The chemical problem at this site on the antibiotic biosynthesis monooxygenase of Polymorphobacter was one of mixed character. Aliphatic, aromatic and methionine side chains from helices and strands lay alongside charged and polar groups, so a binder had to cover nonpolar surface without stranding a charge or a hydrogen-bonding partner. The binder was a nanobody of 119 residues. All structures and effects on binding described here were inferred by computation, and none was observed experimentally.

Target sequence: MIIIIARAEVDPEALEIVEAAMAKMMRATWEEPGCISYSMAVEDRERGIISVVERWEDEAAIKRHFAMPHMAIFNAAVAGHGRSMDAKMYDAANERALPA

Starting nanobody: QVKLQESGGGLVQPGESLTLSCAVSVRSFWLYPLGWYRQAPGKQREMVASINSEDNTKYLDSVKGRFTVSRDNTKNTVKLQMNSLKPEDTAIYYCNAELRYPFSEEDYWGQGTQVTVSS

Here is the predicted structure of the unmutated complex.
Amino acid sequence: MIIIIARAEVDPEALEIVEAAMAKMMRATWEEPGCISYSMAVEDRERGIISVVERWEDEAAIKRHFAMPHMAIFNAAVAGHGRSMDAKMYDAANERALPA
Amino acid sequence: QVKLQESGGGLVQPGESLTLSCAVSVRSFWLYPLGWYRQAPGKQREMVASINSEDNTKYLDSVKGRFTVSRDNTKNTVKLQMNSLKPEDTAIYYCNAELRYPFSEEDYWGQGTQVTVSS
């Protein structure tokens, strides 16, 4: 399993446009083969902070995701509103529940 | 901080072949769409070939069937095989990488390599 954790800063004035685009992007991404989960959410509205967490079965699923048409549509919809982005990819194994 | 360095250009006769190579400075470059562009004297830069994260390729119509783009993820290189070269193919050839993440779009370019096909 692969986990991507990302954080973006966008123009706060564009959050309504960005949130609408994020909703469409998430709905399309949830239908992709190998997408375990995919979440984009506003963390801080005043600063325009977006938190992103993704879980993918393998690298092949991520390669398909980067090539999907809805990726290009999303990037076009939010173009010019991004200020910064940090994204990290992790190999993850040995999933377990939180202690009870 | 992505650095691209082209090599393999030179002077050739019509009908000959060349292989261009582009070294990419980052190990995880396989996520990036990669392309080759060319610019002839007095003309605008044009896309010649591209390859995406799944190795799907696109070509300029005038080079289809003659040029092949490929990548080697173990060597962090992208190659352009150019067969049946014509004088019209004379140009500086540039390697390009597009980093396309949500909320971010960055373009990286190499310095170029000259290809000259004698007339």

Residues were numbered sequentially along each chain, not by an antibody convention. The starting nanobody met the target through Trp30 and Leu31 of CDR1, Ser53 and Glu54 of CDR2, and Tyr101 to Ser104 of CDR3. It served as the first lead, and each design was built on and compared with the current lead.

## Design 1: F103Q

Variant F103Q was predicted to behave as a compromised binder and was set aside. Phe103 of CDR3 had lain among the target's Ala8, Val10, Val18, Met22, Ile50, Phe74 and Val78, whereas the variant could not be placed reliably. A polar amide was probably ill suited to so hydrophobic a pocket.

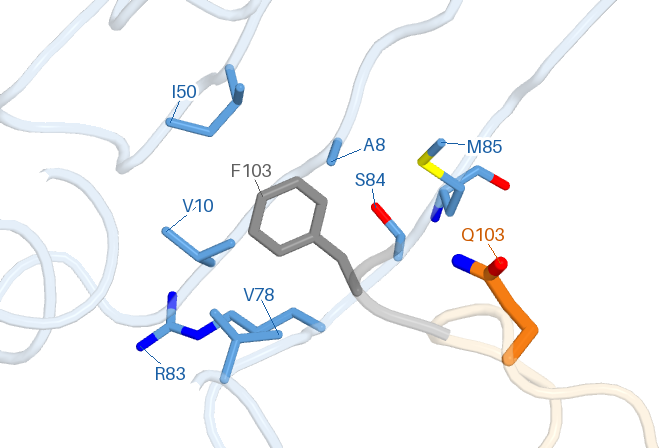
F103Q laid onto the earlier pose near target Ala8, Val10, Ile50 and Val78, with the old side chain gray, the new one orange and target residues blue. The close-ups each come from a single predicted structure, whose polar contacts are dashed; only those that persist from model to model count as bonds in the text.

## Design 2: S104R

Introducing S104R greatly increased the predicted affinity, and this design became the current lead. Arg104 of CDR3 rested against target Met85, as serine had. Elsewhere, binder Trp30 gained target Ile62 and Met89, Tyr101 reached target Ala6, and Phe103 lost target Met22. The benefit may have come from a reseating of the interface, since the arginine itself found no new partner.

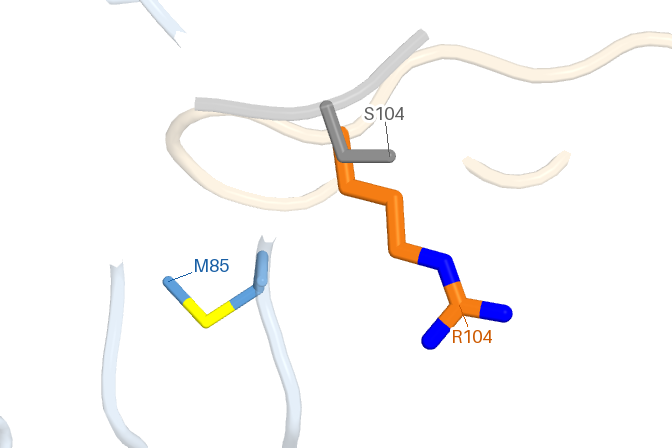
S104R beside target Met85.

## Design 3: F103V

All told, F103V was expected to bind much more weakly. In the current lead, Phe103 contacted target Ala8, Val10, Val18, Phe74, Val78 and Met85, and its backbone hydrogen-bonded to target Asn75. With valine, no dependable binding geometry emerged. Together with the glutamine result, this suggested that the pocket required bulk as well as nonpolar character.

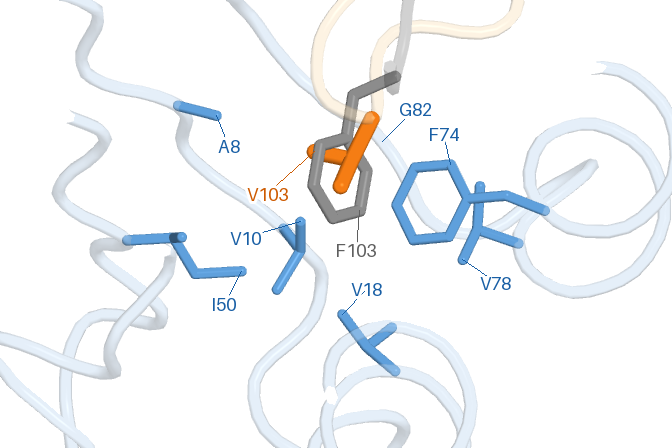
F103V with target Ala8, Val10, Val18, Phe74 and Val78.

## Design 4: S53T

Tighter binding was computed for S53T, which joined S104R in the current lead. Both serine and threonine at this CDR2 position lay against target Lys63 and hydrogen-bonded to its backbone. The added methyl group may have steadied the hydroxyl, although the unchanged contacts did not account for the gain.

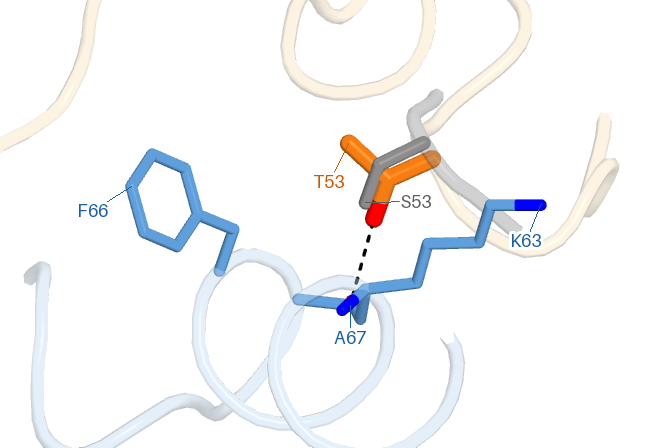
S53T beside target Lys63, Phe66 and Ala67.

## Design 5: Y101L

Under Y101L, the modelled affinity scarcely moved, and the lead was retained. Tyr101 of CDR3 had touched target Ala6, Glu54, Phe66, Met85 and Ala87, with a hydrogen bond to that glutamate. Leucine kept only Phe66, Met85 and a backbone hydrogen bond to target Asn75, while binder Pro102 lost target Met40. This smaller nonpolar footprint apparently sufficed.

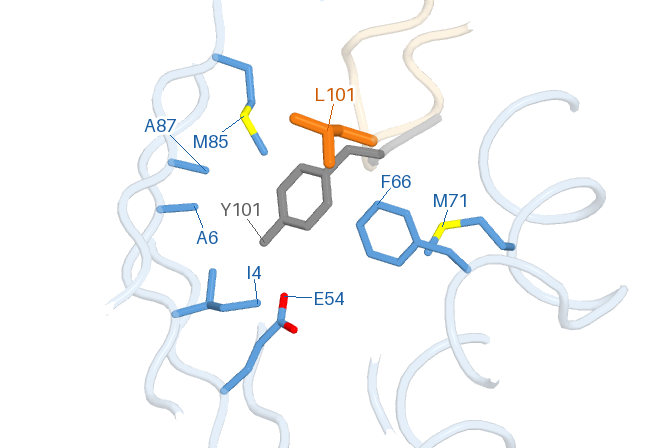
Y101L among target Ala6, Glu54, Phe66, Met85 and Ala87.

## Design 6: W30I

Variant W30I behaved as a poorer binder in the predictions. Trp30 of CDR1 had spanned target Glu59, Ile62, Lys63 and Met89, but isoleucine reached only Glu59 and Lys63. Binder Ser28 gained a hydrogen bond to Glu59, and Leu31 picked up Lys63 as binder Glu54 lost it. These shifts did not rescue the replacement, and tryptophan stayed.

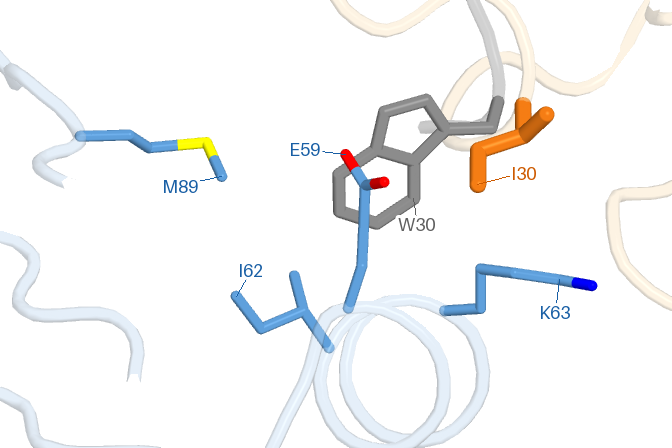
W30I with target Glu59, Ile62, Lys63 and Met89.

## Design 7: T53I

Introducing T53I sharply decreased the computed affinity. Isoleucine still touched target Lys63 but, lacking a hydroxyl, lost the hydrogen bond to its backbone. Binder Tyr101 and Pro102 also parted from target Ala6 and Met40, respectively. Because both side chains were β-branched, the missing hydroxyl was the likelier cause.

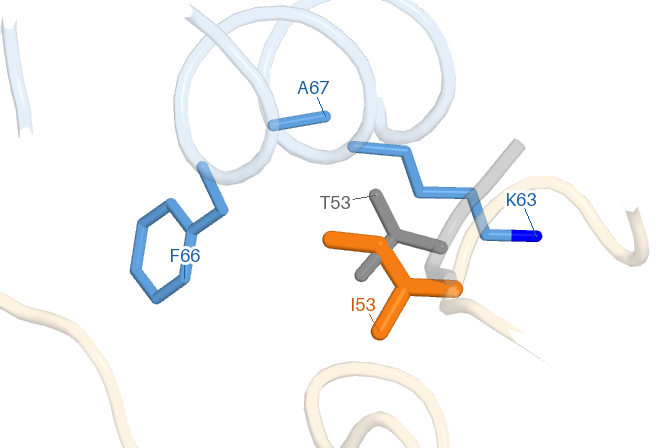
T53I beside target Lys63, Phe66 and Ala67.

## Design 8: N56S

Overall, N56S was predicted to bind much as the current lead did and was not adopted. Neither asparagine nor serine at this CDR2 position made lasting contact with the target, consistent with a neutral exchange outside the interface.

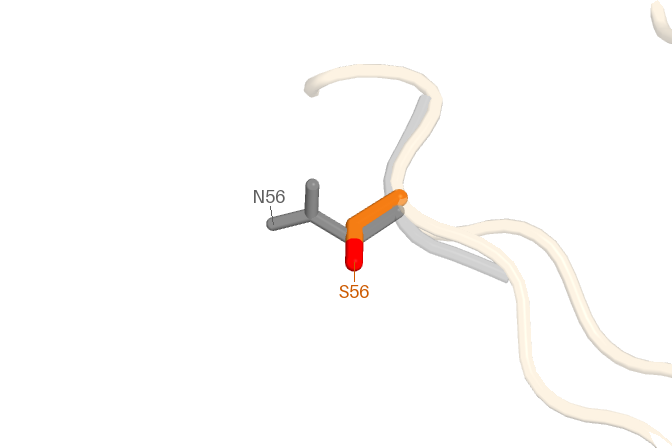
N56S, with no target residue near enough to be drawn.

## Design 9: W30E

Essentially unaltered binding was computed for W30E, so Trp30 was kept. Glutamate retained target Lys63, lost Ile62 and Met89, and brought a like charge close to target Glu59. Binder Leu31 again took over a Lys63 contact from binder Glu54. The lysine's positive charge may have offset the repulsion, but the contacts did not explain why glutamate fared better than isoleucine.

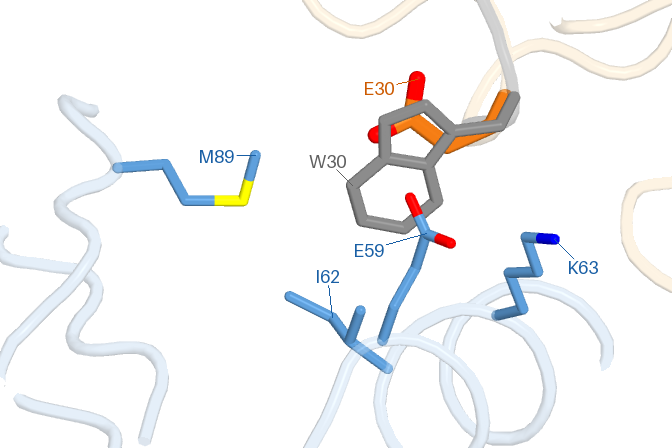
W30E with target Glu59, Ile62, Lys63 and Met89.

## Design 10: R104D

Under R104D, the predicted affinity moved downward. Aspartate touched target Met85, as arginine and serine had, so contacts alone could not distinguish them. Arginine's advantage over both might have reflected its length or positive charge, though it formed no salt bridge.

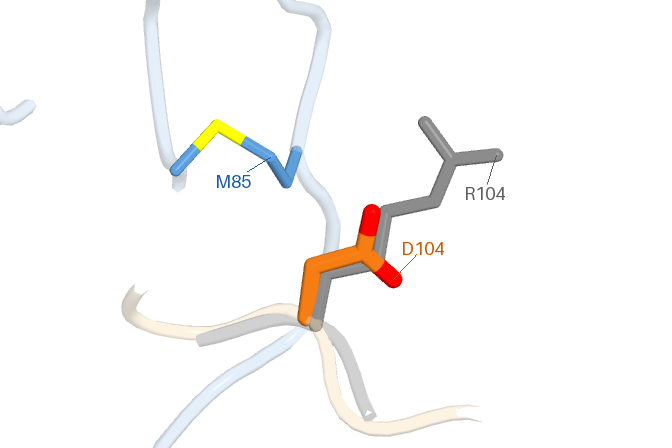
R104D beside target Met85.

## Design 11: L31F

Variant L31F was modelled as a severely compromised binder. Leu31 of CDR1 had fitted against target Ile62 and Phe66; phenylalanine kept Phe66 but exchanged Ile62 for Met89. Although binder Trp30 gained a hydrogen bond to target Glu59, Tyr101 and Phe103 both lost their backbone bonds to target Asn75, and Pro102 lost target Met40. The larger ring seemed to have displaced CDR3.

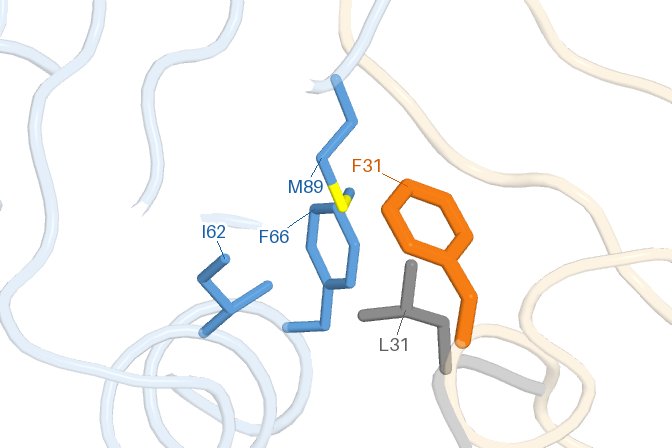
L31F among target Ile62, Phe66 and Met89.

## Design 12: T53Y

Introducing T53Y lowered the expected affinity substantially. Tyrosine spread across target Lys63, Arg64 and Ala67 but forfeited the hydrogen bond to the Lys63 backbone. Binder Glu54 lost both basic residues, while Leu31 gained Lys63. The phenolic hydroxyl presumably lay too far out to substitute for that of serine or threonine.

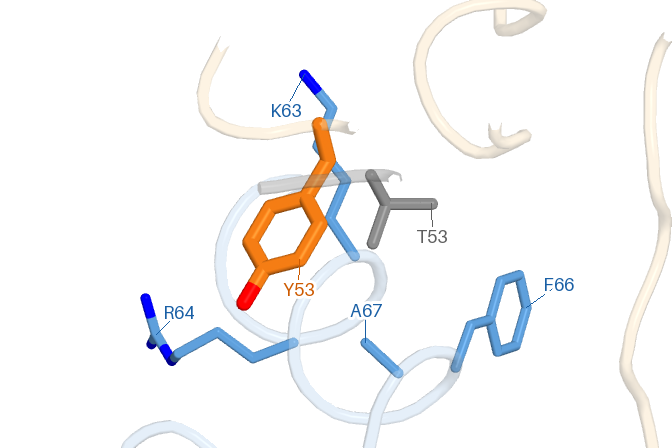
T53Y with target Lys63, Arg64, Phe66 and Ala67.

## Design 13: Y101D

Taken as a whole, Y101D was predicted to bind far more weakly, and its position on the target was uncertain. Aspartate would have placed a carboxylate where tyrosine had met target Phe66, Met85 and Glu54. Since leucine had been tolerated, burial of charge near another acid was a more plausible cause than loss of the ring.

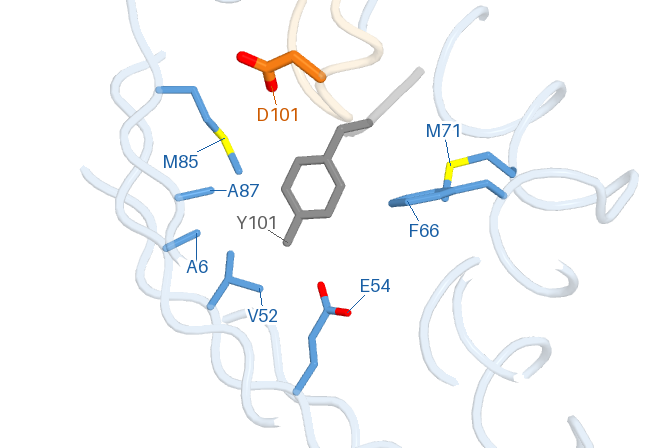
Y101D among target Ala6, Glu54, Phe66 and Met85.

## Design 14: E54V

The calculations gave about the same binding for E54V, which was not carried forward. Valine at this CDR2 position lay against target Lys63 and Arg64, as glutamate had, implying that the charge contributed little. CDR3 adjusted: Leu99 met target Phe66, the backbone bond to target Asn75 passed from Tyr101 to Arg100, and contacts with target Ala6 and Met40 lapsed.

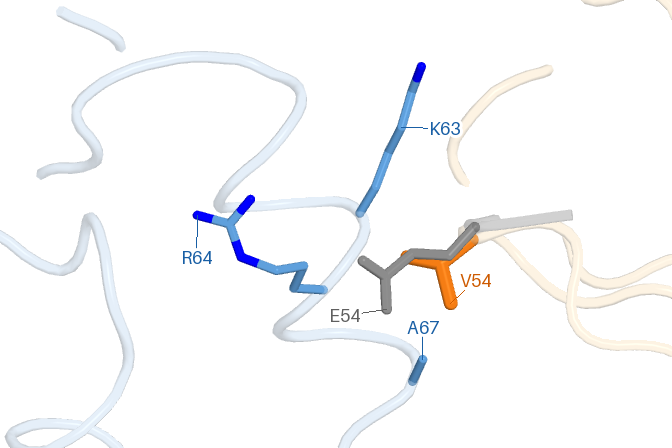
E54V beside target Lys63, Arg64 and Ala67.

## Design 15: P102R

Under P102R, the modelled affinity fell steeply. Pro102 of CDR3 had nestled against target Met40, Met71 and Phe74. Arginine kept Phe74, reached Tyr38 and Met85, and formed a salt bridge with target Glu54. Binder Leu99 and Arg100 gained contacts with target Phe66 and Asn75, respectively, but both backbone bonds to Asn75 disappeared, as did the contact between Tyr101 and target Ala6. The ion pair apparently could not repay the loss of proline's compact fit and conformational restraint.

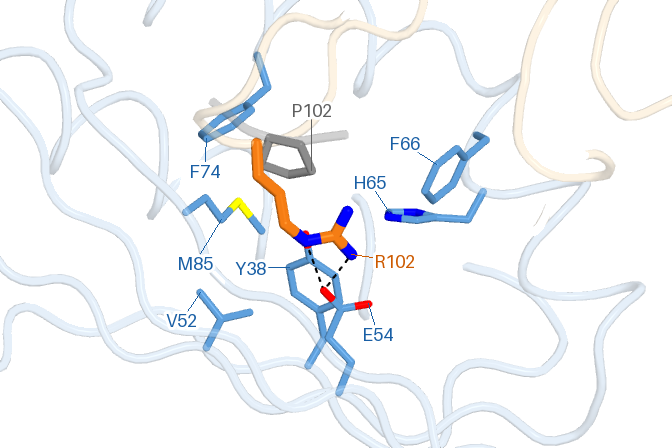
P102R with target Tyr38, Glu54, Phe66, Phe74 and Met85.

## Design 16: N52R

Variant N52R was predicted to be a greatly impaired binder. Asn52 of CDR2 had only grazed target Ala67, yet arginine left the complex without a trustworthy arrangement. A long, charged side chain may have lacked room there, though no contacts were available to confirm this.

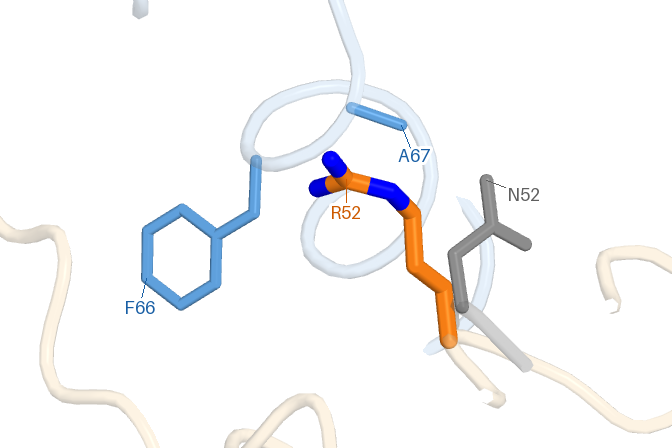
N52R near target Phe66 and Ala67.

## The resulting design

The best design overall was S53T/S104R, which had a confidently modelled interface and was predicted to bind far better than the starting nanobody.

Final sequence: QVKLQESGGGLVQPGESLTLSCAVSVRSFWLYPLGWYRQAPGKQREMVASINTEDNTKYLDSVKGRFTVSRDNTKNTVKLQMNSLKPEDTAIYYCNAELRYPFREEDYWGQGTQVTVSS

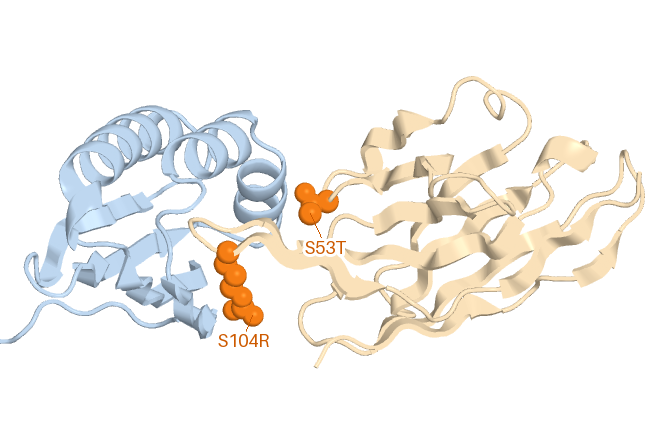
The final complex, with the target pale blue, the binder pale orange and the S53T/S104R side chains as orange spheres.

The predictions favored an interface centered on CDR3: a large hydrophobic ring at binder position 103 in the pocket around target Val10, Phe74 and Val78, proline at 102, and tyrosine or leucine at 101 against target Phe66 and Met85. Backbone hydrogen bonds from this loop to target Asn75 accompanied the lead, and arginine was preferred at 104. In the other loops, they favored a small hydroxyl residue at 53, preferably threonine, to bond with the target's Lys63 backbone, and leucine at 31. Binder positions 54 and 56 tolerated the replacements tried, while position 30 accepted tryptophan or glutamate better than isoleucine.

The predictions disfavored polar or undersized side chains at 103, aspartate at 101 or 104, arginine at 52 or 102, an aromatic ring at 31, and replacements at 53 that gave up its hydrogen bond.